Client: My target is a PadR N-terminal domain-containing transcription regulator from bacteria: MSEPTRGLLPGTVDLVILQTLTQGPLHGFGVSRSIQARSEGALELQDAALYQALHRMERAGWIEAEWGVSDKGRRAKFYHLTAEGHRQLEQEVGFWRRYAEAVFKVLEPVASEG

My starting antibody Fv is: VH: QVQLQESGPGLVKPSETLSLTCTVSGFSVSDFARHWVRQAPGKGLEWLGVIYKAGDINYNTPFTSRLTISVDTSKNQFSLKLSSVTAADTAVYYCARTHVNYFSHWGQGTLVTVSS VL: EIVLTQSPDFQSVTPKEKVTITCRASQSIGTSLHWYQQKPDQSPKLLIKHATTLVSGIPSRFSGSGSGTDFTLTINSLEAEDAATYYCQQYTKLPATFGQGTKLEIK

This is the structural model for those sequences.
Amino acid sequence: MSEPTRGLLPGTVDLVILQTLTQGPLHGFGVSRSIQARSEGALELQDAALYQALHRMERAGWIEAEWGVSDKGRRAKFYHLTAEGHRQLEQEVGFWRRYAEAVFKVLEPVASEG
Amino acid sequence: QVQLQESGPGLVKPSETLSLTCTVSGFSVSDFARHWVRQAPGKGLEWLGVIYKAGDINYNTPFTSRLTISVDTSKNQFSLKLSSVTAADTAVYYCARTHVNYFSHWGQGTLVTVSS
Amino acid sequence: EIVLTQSPDFQSVTPKEKVTITCRASQSIGTSLHWYQQKPDQSPKLLIKHATTLVSGIPSRFSGSGSGTDFTLTINSLEAEDAATYYCQQYTKLPATFGQGTKLEIK
């Protein structure tokens, strides 16, 4: 039985895109496929949400695009992580890690004390 | 045609404030991250700080207490002030902009000498 | 901070020969390593971006290679006009940093 595919939680789209681009520049479909592969199919980012996020992140200066040549020899628009984007990623990962830890502490079963 | 040009006094007395302006043409100063970089005579390049498109600023750690970077969008200019200078601050000062994470365009540089 | 170490610091070279300059990063920077040429009394000039991509207008005798922490700039047939100081640079994280420079002189 496979787990249902879920969209990304609000506020995590930028995080996973930024993390994906730390491996090197990618074109838009490359980003989407990498997220799906690394999450083993558990996460899916729809094309509309992907390109909206790329646009927003480009305006913020976290990523920038340059034309390059794909593995198939065709021109493609590749997104690069900027130094500002690396800084933003570190902040987002730190926040998310602390948030997730706090949530799991609330979810922990209460242990009985004698 | 993209151009950056530094201007300001070439001689500054010790303990005073070094003040330079970068005038930009061919692009709006608010459309790219803008940087100051310096080079002491016979030495390598030293990054001083950046002002981002959104207006956020970061300084290289040794300069955080002395360095101010600012922008004047109406004049398409950005500026550097370095307070409490010593002879060690004698250098050629460059303004520059980045694309992605490389310095795509540089000014010509201006020598500032700190001397009595 | 990411330290970039170039080698050699200085090299005296003969025209037409192949020149190799290396740059080592203190931590992985992927392909985000860029090369500049600086002639006396001039600002730096970008030669190679993203480790391997030759900038438009730069002669094809210049090439770059490497990824991760080890990078190389190659001049395949040195011209007299290539006498200059060469810098590698990264800006994947703050602060932006440069290698210490490699000065090439013509014998």
């Amino acid at each position: 039985m496979s787990e249902p595919t879920r969209g990304l939680l609000p506020g995590t789209v930028d995080l996973v895109i930024l993390q994906t681009l730390t491996q090197g520049p990618l074109h838009g479909f490359g980003v989407s496929r990498s997220i799906q592969a690394r999450s083993e199919g558990a996460l899916e980012l729809q094309d509309a949400a992907l390109y909206q996020a790329l646009h927003r992140m480009e305006r913020a200066g976290w990523i920038e695009a340059e034309w390059g040549v794909s593995d198939k020899g065709r021109r493609a628009k590749f997104y690069h992580l900027t130094a500002e984007g690396h800084r933003q990623l570190e902040q987002e990962v730190g926040f998310w890690r602390r948030y997730a830890e706090a949530v799991f502490k609330v979810l922990e079963p209460v242990a009985s004390e004698g | 045609q993209v151009q950056l040009q530094e201007s300001g006094p070439g001689l500054v007395k010790p303990s005073e404030t070094l003040s330079l302006t970068c005038t930009v043409s061919g692009f709006s100063v608010s459309d790219f991250a803008r940087h100051w970089v310096r080079q002491a005579p016979g030495k390598g390049l030293e990054w001083l700080g950046v002002i981002y498109k959104a207006g956020d600023i970061n300084y290289n750690t040794p300069f955080t207490s002395r360095l101010t970077i600012s922008v004047d969008t109406s004049k398409n200019q950005f500026s550097l002030k370095l307070s409490s200078v010593t002879a060690a601050d004698t250098a050629v000062y460059y303004c520059a902009r980045t694309h992605v994470n490389y310095f795509s365009h540089w000014g010509q540089g201006t020598l500032v000498t700190v001397s009595s | 901070e990411i330290v970039l170490t170039q080698s050699p610091d200085f090299q005296s070279v003969t025209p037409k020969e192949k020149v190799t300059i290396t740059c080592r990063a203190s931590q992985s920077i992927g392909t985000s390593l860029h090369w500049y040429q600086q002639k006396p009394d001039q600002s730096p000039k970008l030669l190679i971006k993203h480790a391997t991509t030759l900038v438009s207008g730069i002669p094809s005798r210049f090439s770059g290679s490497g990824s991760g922490t080890d990078f190389t700039l190659t001049i395949n047939s040195l011209e007299a006009e290539d006498a200059a100081t060469y810098y590698c640079q990264q800006y994947t994280k703050l602060p932006a940093t440069f290698g210490q420079g490699t000065k090439l002189e013509i014998k």

How does it sit?

Consultant: All structures and outcomes here are computed, from comparisons of predicted interfaces, rather than measured. Numbering is sequential along each chain; H: and L: mark the binder's heavy and light chains, and unprefixed residues belong to the target.

In CDR-H3, H:V100 makes a backbone hydrogen bond to E64 and rests against E64, E66 and H80 on the target's strands. E66 also touches H:H99, hydrogen-bonds with H:Y102 and L:H50, and forms a salt bridge with L:K49, while E64 pairs with H:K53. On the neighboring helix, L:Y91 lies against A83, H:Y52 against E84, and H:N58 hydrogen-bonds to R87.

Client: Would H:V100->R + L:K49->H strengthen the grip?

Consultant: No, it weakens the predicted grip, and no reliable pose emerges. A long arginine replaces the compact valine against the strands, while the framework lysine that pairs with E66 becomes a shorter, mostly neutral histidine. Either replacement could be responsible. The start remains the parent, meaning the best design so far.

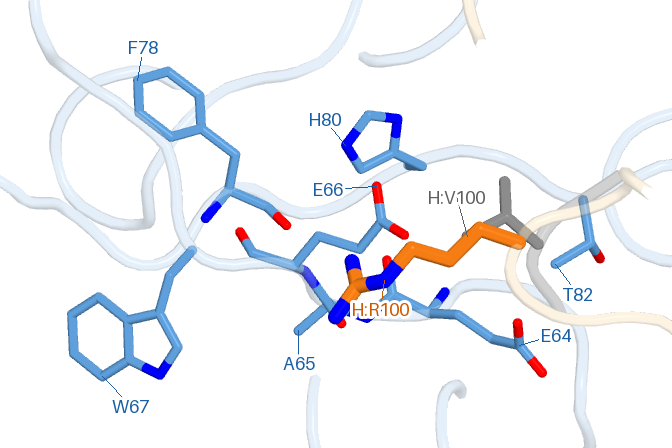
H:V100->R is overlaid on the parent's pose near E64, E66 and H80, with the old side chain gray, the new one orange and target residues blue. Each close-up shows one of several predicted models, with close polar atoms joined by dashes; some don't hold up in repeat predictions, and the text doesn't count them.

Client: Would swapping the parent for H:Y52->K + H:V100->H improve our hit?

Consultant: No, it is a large predicted setback, with no dependable placement. CDR-H2 loses the ring that lies against E84, and CDR-H3 trades valine for a bulkier polar ring. Lysine might seem to suit a glutamate, but that potential attraction does not rescue this pair.

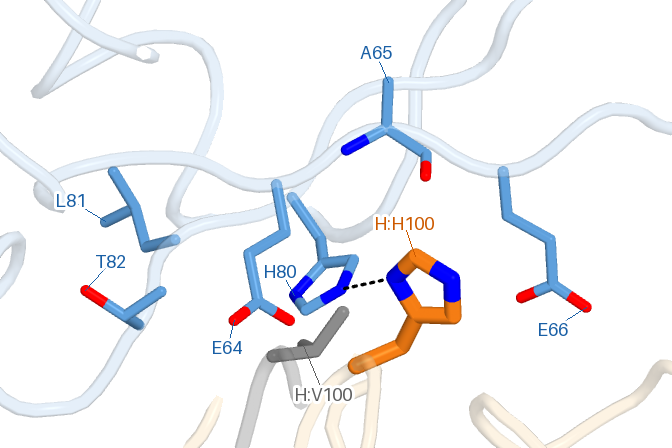
H:V100->H is shown beside E64, E66 and H80.

Client: Does L:L94->T weaken binding?

Consultant: No, it is predicted to strengthen it. This CDR-L3 leucine only grazes R87, and threonine makes no lasting target contact. Elsewhere, H:N101 gains a hydrogen bond to the backbone of A83. The benefit may therefore be indirect, with a smaller, more polar side chain letting the loops settle. This mutant becomes the parent.

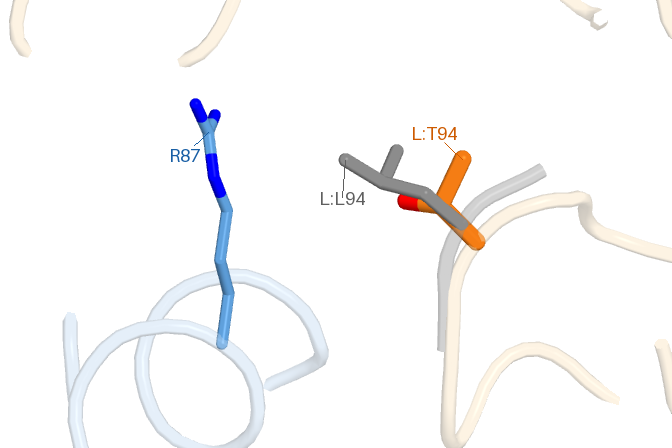
L:L94->T is shown with R87.

Client: Give a verdict on H:Y52->W: tighter, looser or the same?

Consultant: Much looser, by prediction. Tyrosine rests against E84, whereas the tryptophan mutant finds no convincing pose. Since this replacement comes alone, aromatic character is evidently not enough here. The larger ring may not fit against the helix, or the tyrosine hydroxyl may matter.

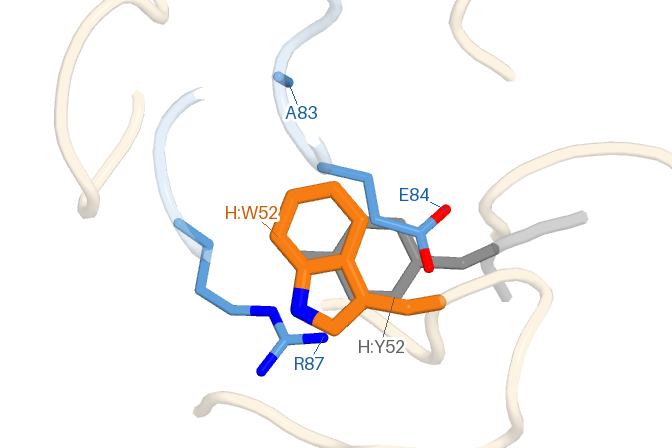
H:Y52->W is shown near A83, E84 and R87.

Client: Would L:H50->V + L:Y91->K give a firmer hold?

Consultant: No, the modelled hold is far weaker and the placement uncertain. In CDR-L2, L:H50 hydrogen-bonds to E66 and leans on H80, and valine's side chain cannot make that bond. In CDR-L3, lysine puts a charge where a ring covers the small, nonpolar A83. Both are plausible costs.

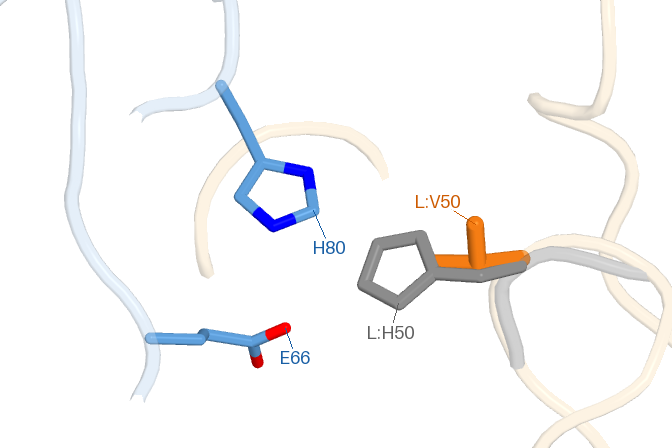
L:H50->V is overlaid on the parent's pose beside E66 and H80.

Client: Would H:V100->W + L:K49->R improve on the parent?

Consultant: No, the prediction is a severe setback, without a trustworthy pose. Tryptophan may crowd the spot where valine meets E66 and H80. Arginine keeps the charge that L:K49 offers E66, but its shape differs, so I cannot blame tryptophan alone.

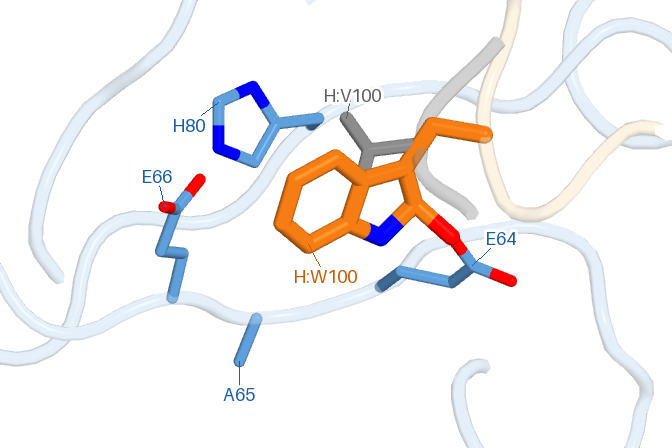
H:V100->W is shown with E64, E66 and H80.

Client: Does H:K53->H + H:V100->N weaken binding?

Consultant: No, predicted binding looks about the same, but the pose differs. In the current parent, H:K53 only brushes E58, G61, E64 and E84, and H:V100 sits on the strands. In the mutant, histidine makes a backbone hydrogen bond to Q23 and touches R38. Asparagine bonds backbone to backbone with T22 and also hydrogen-bonds to H86. A tie in another arrangement says little about whether these residues suit the original site. The parent stays.

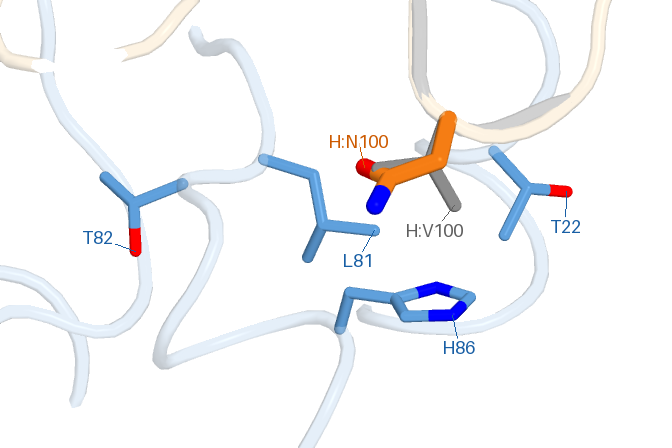
H:V100->N is shown near T22 and H86, with the parent overlaid on the mutant's pose.

Client: Is H:A54->S + H:H99->Y tighter, looser or the same?

Consultant: Far looser as computed, with no clear docking position. In CDR-H2, H:A54 just reaches A60, while the parent's H:H99 hydrogen-bonds to E64 and contacts E66. Tyrosine may be too long beside those glutamates, though serine's added hydroxyl could also interfere.

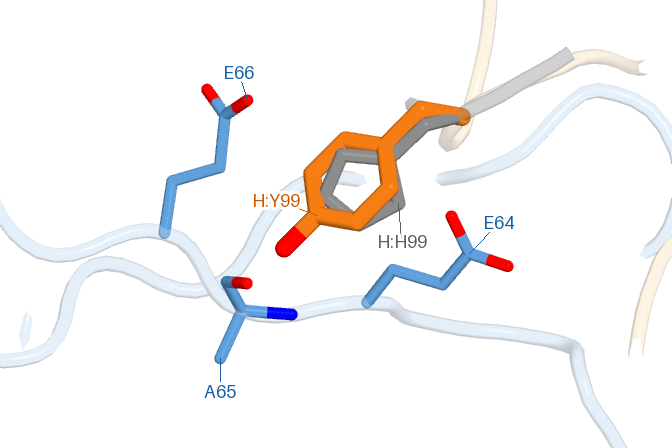
H:H99->Y is overlaid on the parent's pose beside E64, A65 and E66.

Client: Would H:A54->S + H:V100->S strengthen the grip?

Consultant: No, the expected grip is much weaker, and the pose is unresolved. Serine can still make backbone bonds, but offers less surface than valine to E66 and H80. That suggests packing matters, although this mutant shares H:A54->S with the previous one, and that replacement could account for both results.

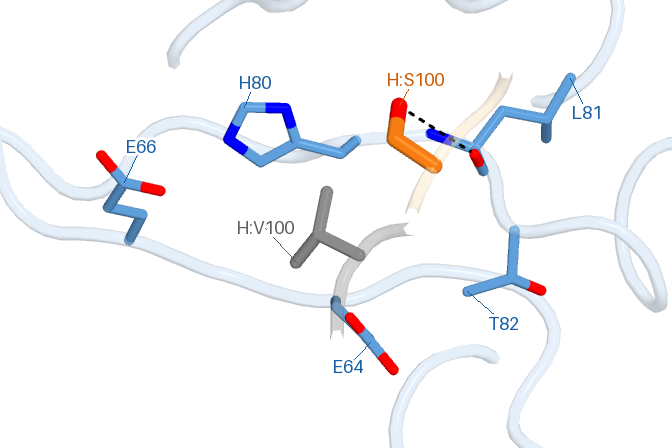
H:V100->S is shown near E64, E66 and H80.

Client: Would switching to H:H99->S improve our hit?

Consultant: No, it is predicted to be a lateral change. Serine scarcely reaches E64, giving up histidine's hydrogen bond and packing, and H:N101 loses its bond to A83. The contacts do not explain why this costs so little. The parent keeps its histidine.

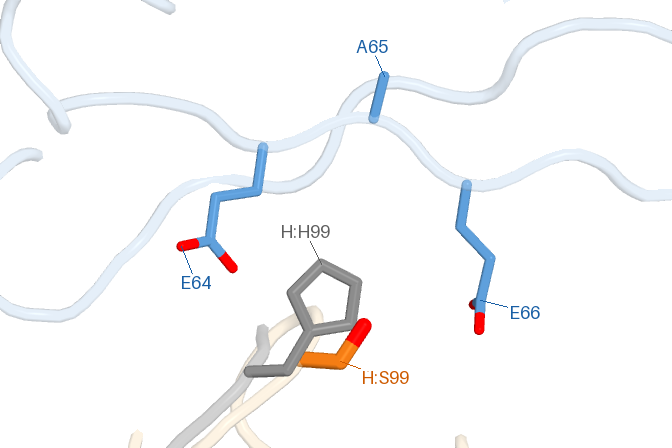
H:H99->S is shown with E64, A65 and E66.

Client: Does H:N101->D + L:T31->S weaken binding?

Consultant: Yes, sharply in the prediction, leaving no credible pose. In CDR-H3, H:N101 hydrogen-bonds to the backbone of L81 and A83 and rests on T82. Aspartate has a similar shape, but its charged side chain cannot donate a hydrogen bond to a backbone carbonyl. That seems the likelier cause, since L:T31 in CDR-L1 only skims P25, but neither replacement is isolated.

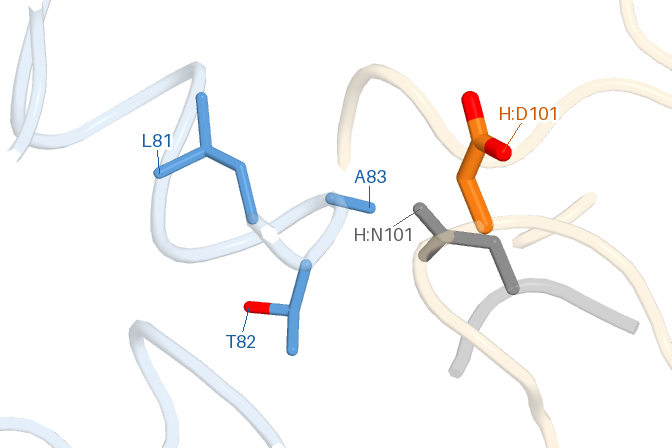
H:N101->D is shown beside L81, T82 and A83.

Client: What is the verdict on H:N58->S + H:Y102->K: tighter, looser or the same?

Consultant: Tighter, as modelled. Lysine turns tyrosine's hydrogen bond with E66 into a salt bridge, which suits this acidic strand. In CDR-H2, the parent's H:N58 only grazes R87, and serine has no steady partner. H:H99 loses its bond to E64 and its packing against E66, so the new charge pair may outweigh those losses. Both replacements join L:L94->T in the parent.

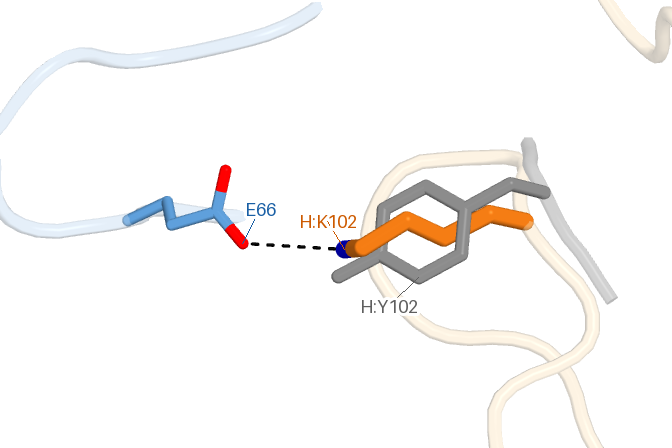
H:Y102->K is shown with E66.

Client: Would H:D56->E + L:K49->L strengthen the hold?

Consultant: No, the predicted hold is far weaker, with no settled pose. Two salt bridges are at stake. Leucine cannot replace the one from L:K49 to E66, and glutamate's extra carbon may misalign the one from H:D56, in CDR-H2, to R87.

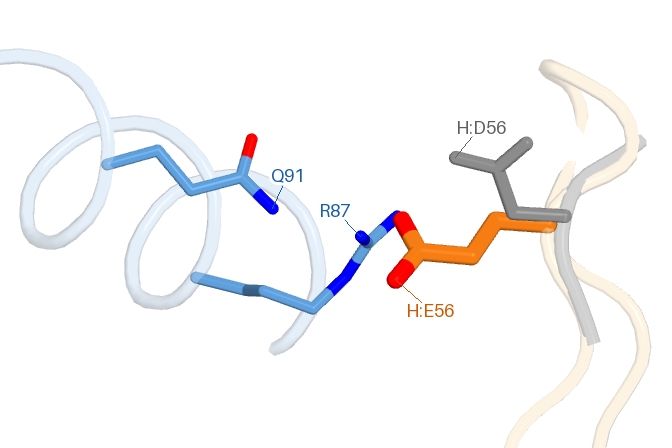
H:D56->E is overlaid on the parent's pose near R87 and Q91.

Client: Would trading the parent for H:S58->D + H:K102->R improve our hit?

Consultant: Yes, it is a predicted improvement. Where serine has no partner, aspartate forms a salt bridge with R87, joining H:D56. Arginine keeps the bridge to E66, and its broad charged end suits a carboxylate. The added bridge is the visible gain, but either replacement may contribute. Both carry forward.

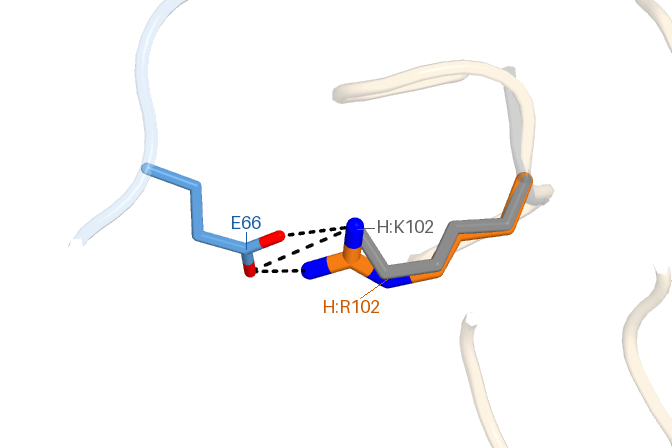
H:K102->R is shown with E66.

Client: Does H:N101->T + L:Y91->N weaken binding?

Consultant: Yes, computed binding falls a long way. Threonine rests on T82 but lacks asparagine's hydrogen bond to the L81 backbone. On the light chain, the new asparagine hardly reaches A83, which the tyrosine ring covers. Shortening both side chains probably loosens the hold on this stretch.

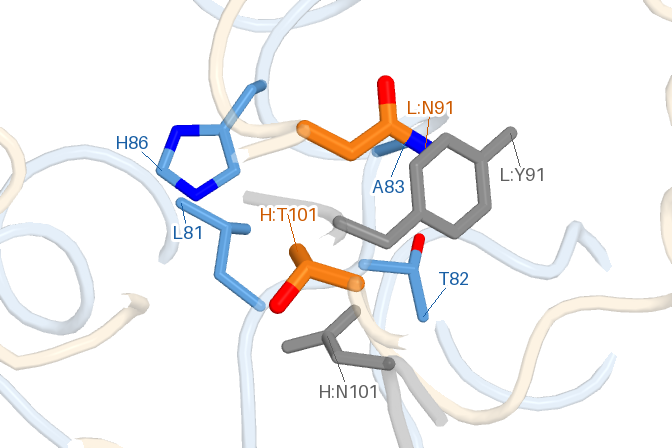
H:N101->T + L:Y91->N is shown near L81, T82, A83 and H86.

Client: And H:V100->S + L:T92->Y: tighter, looser or the same?

Consultant: Much looser in the prediction, with no reliable placement. Serine again offers less to pack against E66 and H80. In CDR-L3, L:T92 lightly touches T82, A83 and H86, where a tyrosine may lack room. The parent is unchanged.

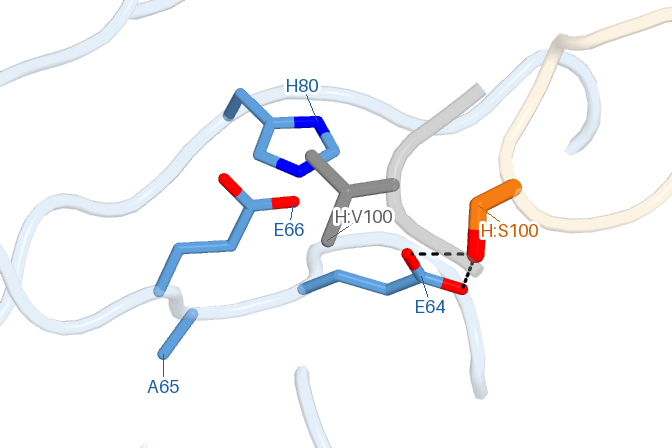
H:V100->S is shown beside E64, E66 and H80.

Client: Which design is best overall?

Consultant: The one carrying H:N58->D + H:Y102->R + L:L94->T relative to the start. Its predicted binding is far better, though the modelled interface is only moderately certain. Its sequence is: VH: QVQLQESGPGLVKPSETLSLTCTVSGFSVSDFARHWVRQAPGKGLEWLGVIYKAGDIDYNTPFTSRLTISVDTSKNQFSLKLSSVTAADTAVYYCARTHVNRFSHWGQGTLVTVSS VL: EIVLTQSPDFQSVTPKEKVTITCRASQSIGTSLHWYQQKPDQSPKLLIKHATTLVSGIPSRFSGSGSGTDFTLTINSLEAEDAATYYCQQYTKTPATFGQGTKLEIK

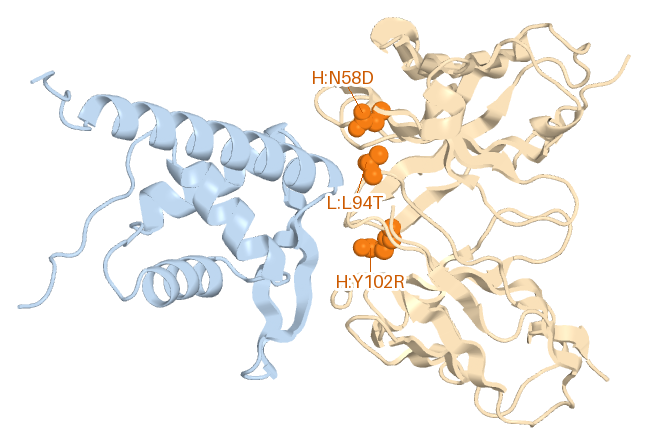
The whole final complex shows the target in pale blue and the binder in pale orange, with side chains that differ from the start as orange spheres.

Client: What does this target want from a binder?

Consultant: The predictions favor matching charges at two sites. E66 takes positive partners at H:R102 and L:K49, plus a hydrogen bond from L:H50. R87 takes the short acids H:D56 and H:D58, even though H:D56 lies near the similarly charged E84.

Between those sites, they favor compact H:V100 against the strands, an amide at H:N101 for the L81 backbone, and the rings of H:Y52 and L:Y91 against the helix. Threonine is preferred to leucine at L:94, while H:99 tolerates serine.

They argue against tryptophan at H:52. Less certainly, because those replacements come in pairs, they also discourage resizing H:V100, removing the H:N101 amide, or disturbing the light-chain contacts with E66 and A83.